Designing a minibinder against a phage gp6-like head-tail connector protein

Target, the gp6-like head-tail connector protein from Eubacteriales (possibly a single domain of it): MTSEQLTWITGEVMASLKLSDDKKSDVERCIRRIGTMVLIRCNREDIPKMLEPVIAQMAEDTLKEEMNLSGAGAVSSVTRGDTSITYRDDTALTQASSRLLKDYEPQLRRYKKMNLPK

Starting binder: GLSMKEKSDILLDFMNDFIKNKFGGRPSEKDYDTFMKAAEKKIRELYSESQVEYYKDAAEEFFLDRVKEAQ

The structures and binding effects described here are computed, not measured, and may be mistaken.

1. The starting binder is the first reference, and Y54K mutates its third helix. Y54 rests against the target's W8, K49 and P53, with hydrogen bonds to E52 and the K49 backbone. The design scores far below the reference. No reliable binding mode emerges, perhaps because a flexible, charged lysine cannot replace a broad ring on this patch.

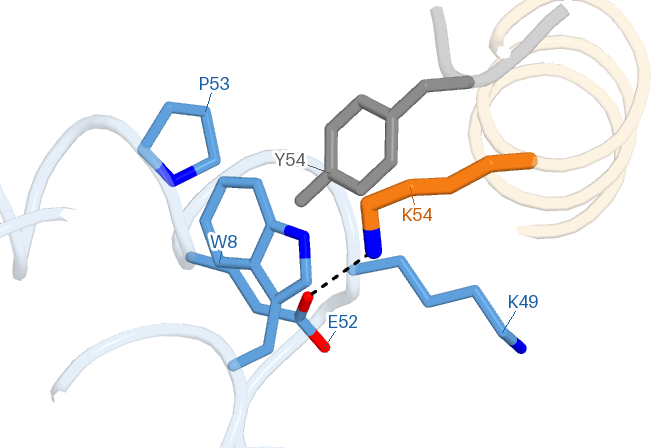
Y54K is shown with target residues W8, K49, E52 and P53, the old side chain in gray, the new in orange and the target's residues in blue. These views use one predicted model apiece and draw its polar contacts as dashes; the text goes by what most predictions agree on, which may be fewer bonds.

2. Y47L/F62Q changes a binder loop residue that grazes the target's M50 and a third-helix residue that lies against the target's Y111. Predicted binding is greatly reduced, and the binder's placement becomes uncertain. Losing either ring could disturb the interface or the binder's own fold, and the paired mutations cannot be judged separately.

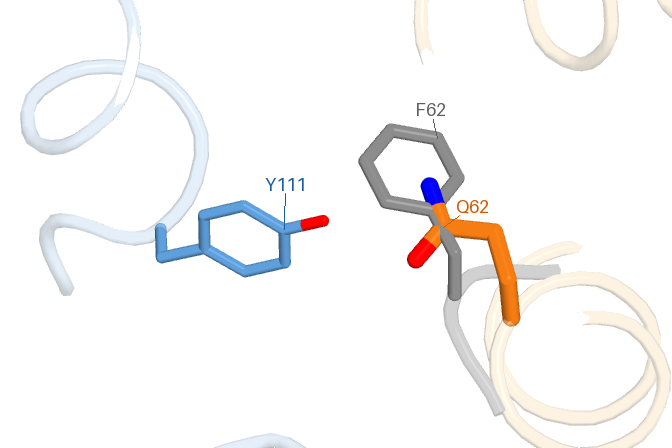
F62Q is shown with target residue Y111.

3. Y54L puts leucine in place of the tyrosine that covers the target's W8, K49 and P53. This design is expected to be a much weaker binder, and it has no dependable docked structure. Hydrophobic character alone seems insufficient here: leucine lacks tyrosine's reach, flat face and hydroxyl.

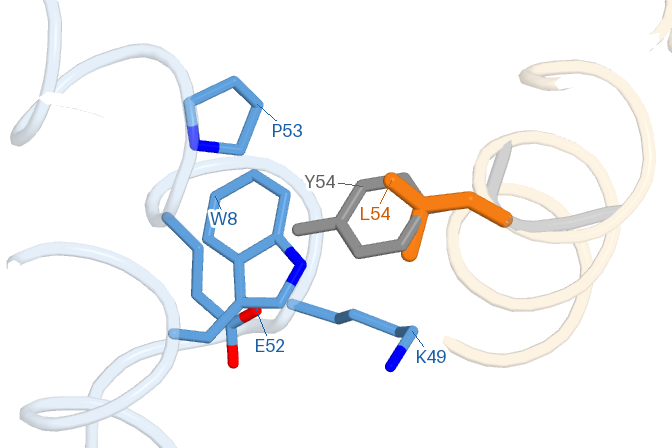
Y54L is overlaid on the earlier design's pose, with target residues W8, K49, E52 and P53.

4. L12F enlarges a residue in the binder's first helix that touches the target's M50, Q107, R110 and Y111. The modelled interface improves. F12 concentrates on R110 and Y111, and the binder's D9 gains a salt bridge to R110, although some packing is lost, including that of the binder's F62 on Y111. An aromatic face probably suits the flat arginine and tyrosine side chains. This design becomes the reference.

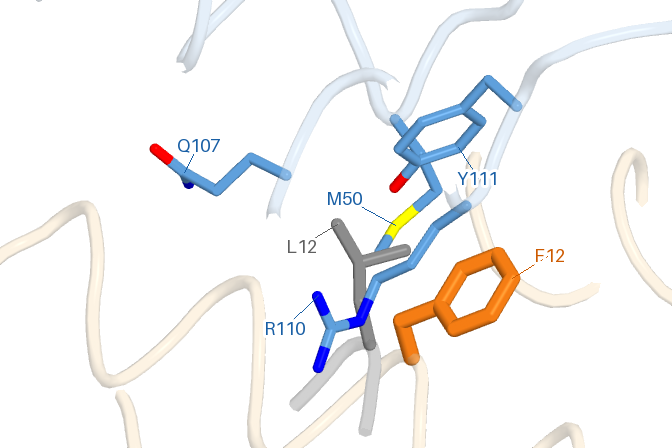
L12F is shown with target residues M50, Q107, R110 and Y111.

5. K5R/Y54F alters both contacting helices. The binder's K5 touches the target's Q107 and makes backbone-mediated hydrogen bonds with Q57, D103 and Q107, while Y54 sits on W8 and K49 and hydrogen-bonds to E52 and the K49 backbone. The pair scores above the reference. R5 adds a salt bridge to D103 and packing on Y104, and F54 lies against W8, K49, E52 and P53. Either mutation could supply the gain, but the tyrosine hydroxyl appears dispensable. Both are carried forward.

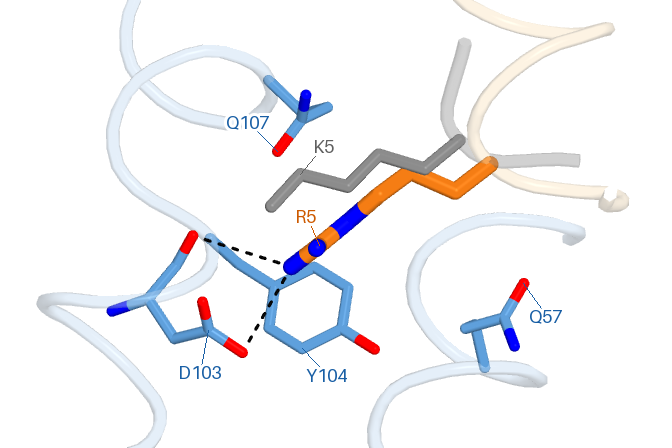
K5R is shown with target residues Q57, D103, Y104 and Q107.

6. D57Q removes a negative charge from a third-helix binder residue that leans on the target's K49. Predicted binding is essentially unchanged. Glutamine makes the same contact, suggesting that the charge matters little here. The reference keeps D57.

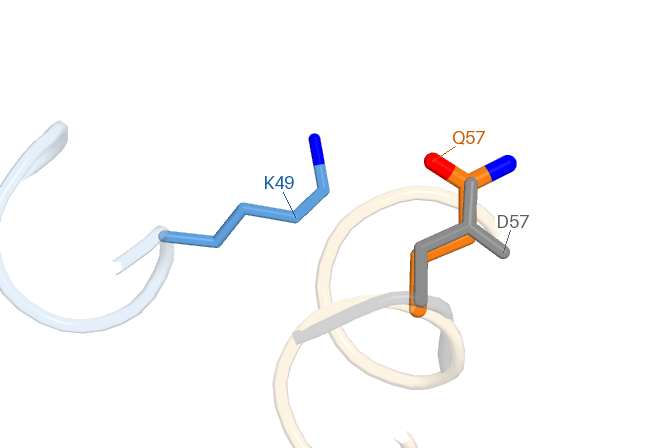
D57Q is shown with target residue K49.

7. L11F/F54L adds a ring where the binder's first helix meets the target's M50, and removes the one covering W8, K49, E52 and P53. The modelled interface deteriorates sharply, leaving no trustworthy arrangement of the chains. Leucine at 54 was already damaging in design 3 and could account for this, so the effect of F11 remains unknown.

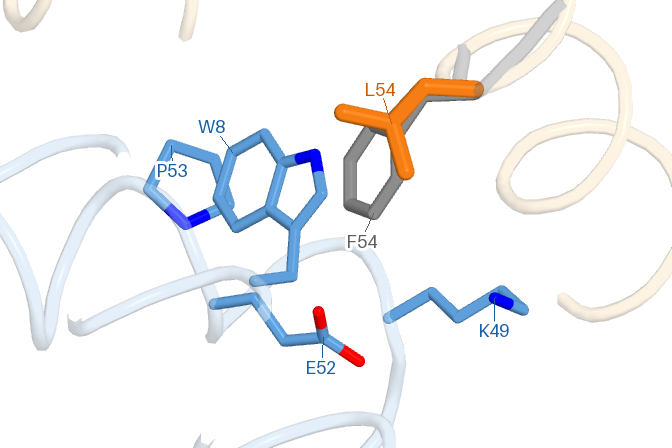
F54L is overlaid on the earlier design's pose, with target residues W8, K49, E52 and P53.

8. F12M substitutes a flexible chain for the binder's ring against the target's R110 and Y111. The result falls far below the reference, with no convincing binding mode. Since the original leucine did support docking, a ring is not essential. The site may instead prefer a compact, less flexible hydrophobic group, with phenylalanine fitting best.

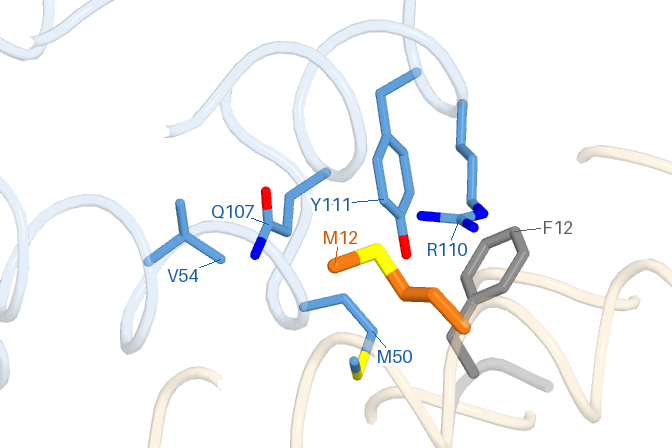
F12M is shown with target residues M50, V54, Q107, R110 and Y111.

9. D9N neutralizes a first-helix aspartate of the binder that touches the target's Q107 and R110, with a hydrogen bond to the former and a salt bridge to the latter. A stronger binder is expected. N9 hydrogen-bonds to R110 and packs against it, while the binder's R5 switches its salt bridge from the target's D103 to D61. The contacts do not clearly explain the gain, though a neutral amide may be easier to bury than a carboxylate. N9 joins the reference.

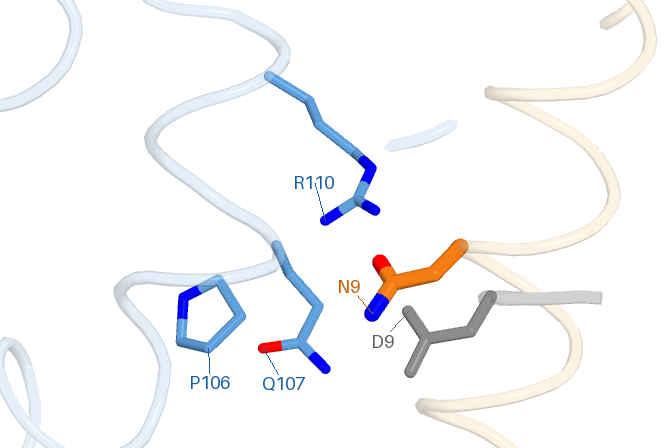
D9N is shown with target residues P106, Q107 and R110.

10. E61Q makes another acid-to-amide exchange, in the binder's third helix. E61 touches the target's P48 and K49 and hydrogen-bonds to the K49 backbone. Predicted binding drops steeply. Q61 loses packing on K49 but retains the P48 contact and the hydrogen bond, a small change for so large an effect. A charged carboxylate may accept that bond more strongly, or benefit from the nearby lysine.

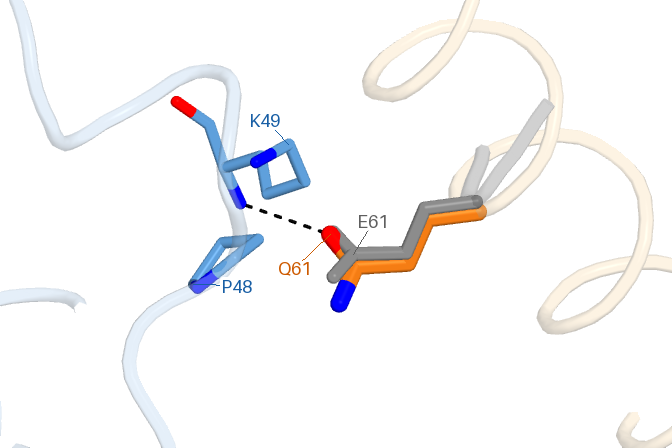
E61Q is shown with target residues P48 and K49.

11. D13P replaces the first-helix binder residue that forms a salt bridge with the target's R110. This design scores far below the reference and cannot be placed reliably on the target. Proline removes the charge and also lacks the backbone NH that a helix needs, so distortion may matter as much as the lost bridge.

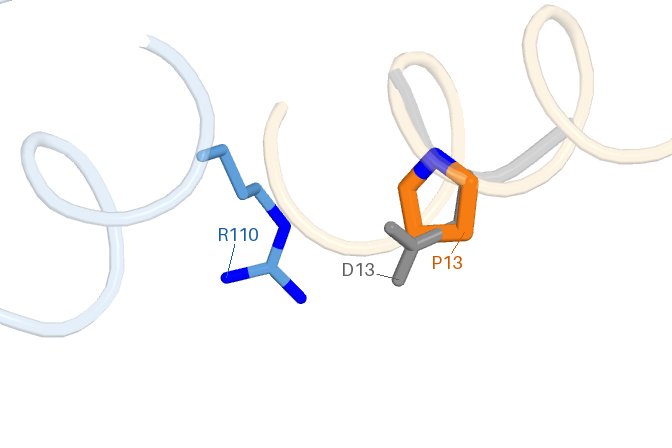
D13P is overlaid on the earlier design's pose, with target residue R110.

12. E61L places a hydrophobic side chain where the binder's glutamate meets the target's P48 and K49. A much weaker binder is predicted, with no settled position on the target. Leucine offers neither a charge nor a side-chain partner for the K49 backbone, and nonpolar packing apparently cannot compensate.

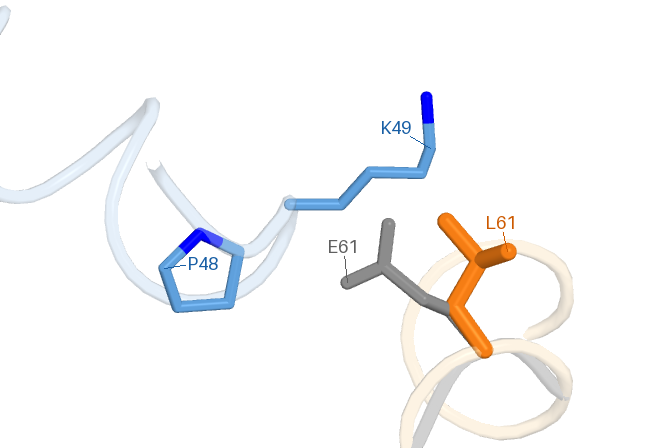
E61L is overlaid on the earlier design's pose, with target residues P48 and K49.

13. S8F enlarges a first-helix serine of the binder that only brushes the target's M50, V54 and Y111. Predicted binding is improved. F8 fits against all of these, along with L51 and Q107, probably filling a largely hydrophobic hollow that serine left vacant. The binder's M4 also gains contact with the target's V54 and Q57, although R5 loses its bridge to D61. This is the new reference.

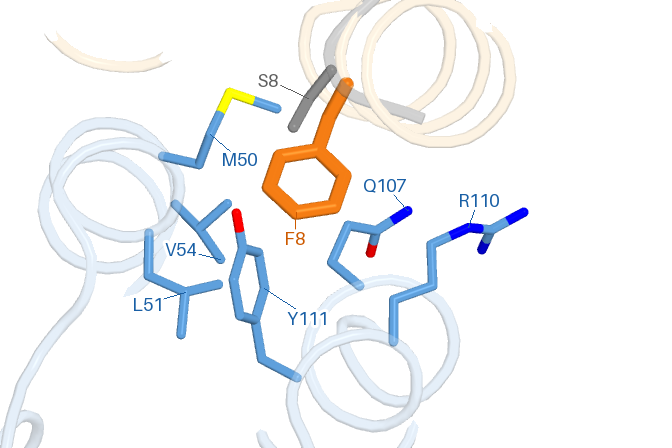
S8F is shown with target residues M50, L51, V54, Q107, R110 and Y111.

14. F8Y adds a hydroxyl to the binder's ring among the target's M50, L51, V54, Q107 and Y111. The design scores about level with the reference. Y8 preserves the packing and adds a hydrogen bond to the Q107 backbone, which may merely repay the cost of taking the hydroxyl out of water. F8 stays.

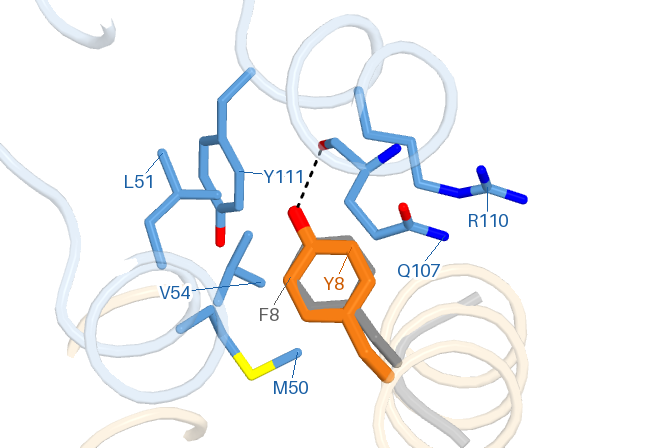
F8Y is shown with target residues M50, L51, V54, Q107, R110 and Y111.

15. M4S shortens a residue near the start of the binder's first helix that lies on the target's V54 and Q57. The modelled interface is neither clearly better nor worse. Serine makes only a glancing contact with Q57, so the methionine's packing seems to contribute little. The reference retains M4.

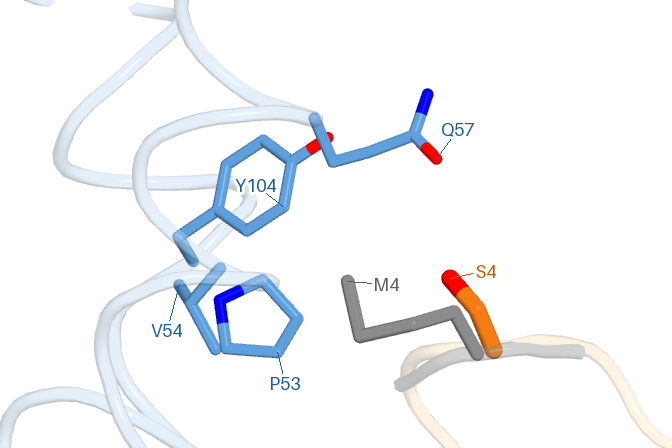
M4S is shown with target residues P53, V54, Q57 and Y104.

16. E61A trims the binder's glutamate, which rests on the target's K49 and hydrogen-bonds to its backbone, to alanine. Predicted binding is severely reduced. A61 still touches K49, but the hydrogen bond disappears and the binder shifts, rearranging the contacts of its M4 and R5. Glutamine, leucine and alanine all fare badly here, which points to the carboxylate as the important feature.

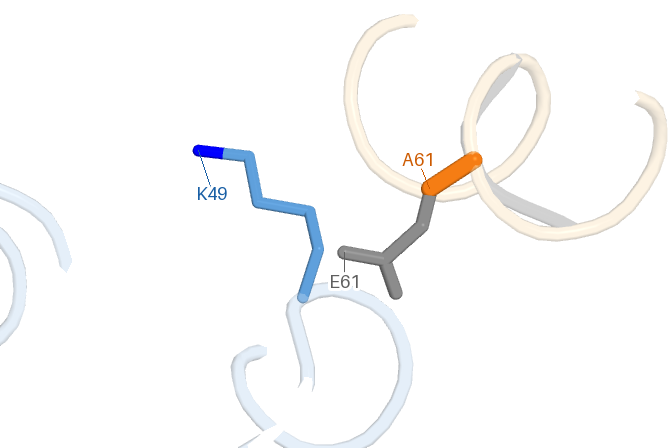
E61A is shown with target residue K49, with the old binder overlaid on the new pose.

17. L11I/F62R changes the binder's leucine against the target's M50 and its phenylalanine that now only skims Y111. Expected binding strength stays about the same. I11 maintains the M50 contact, the binder's F12 gains one there, and R62 remains marginal. The substitutions are tolerated together, plausibly because one is conservative and the other peripheral. Neither is kept.

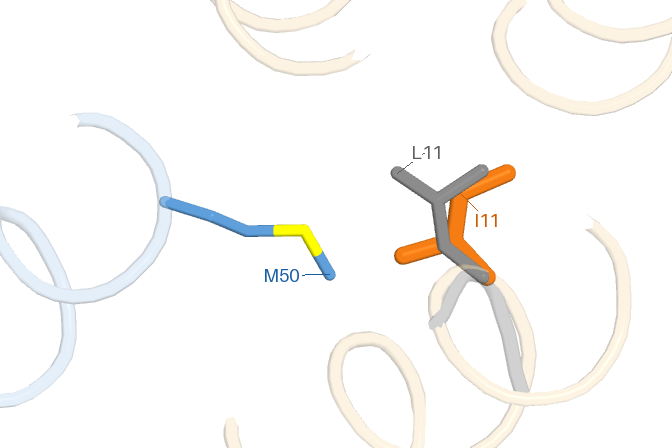
L11I is shown with target residue M50.

The best binder overall is design 13, carrying K5R/S8F/D9N/L12F/Y54F. It scores far above the starting binder, and its interface is predicted with confidence.

Final binder: GLSMREKFNILFDFMNDFIKNKFGGRPSEKDYDTFMKAAEKKIRELYSESQVEFYKDAAEEFFLDRVKEAQ

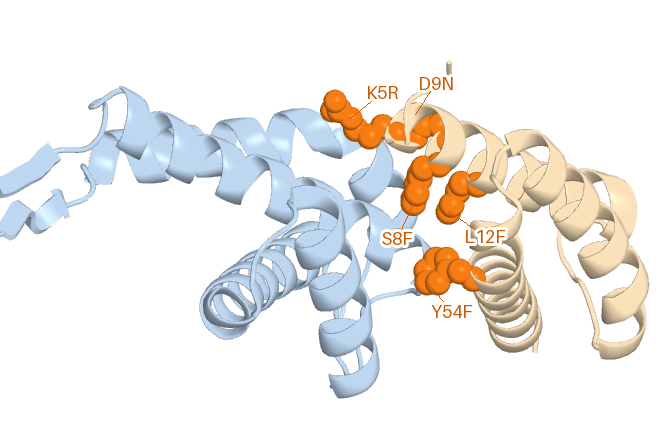
The whole final complex is shown with the target in pale blue, the binder in pale orange and side chains that differ from the start as orange spheres.

For this target, the predictions favor aromatic side chains at three binder positions. Position 8 takes phenylalanine or tyrosine against the target's M50, L51, V54, Q107 and Y111. Position 12 prefers phenylalanine on R110 and Y111, and position 54 takes either ring over W8, K49 and P53. The binder's L11, M15, Y55 and A58 surround the target's M50.

Among polar binder residues, the predictions favor glutamate at 61 for the target's K49 backbone and asparagine at 9 for Q107 and R110. D13 pairs with R110, and R5 fits beside D103 and Y104, though the value of neither contact was isolated. Binder positions 4 and 57 look permissive. The choices to avoid, by these predictions, are lysine or leucine at 54, methionine at 12, proline at 13, the Y47L/F62Q pair, and loss of the carboxylate at 61.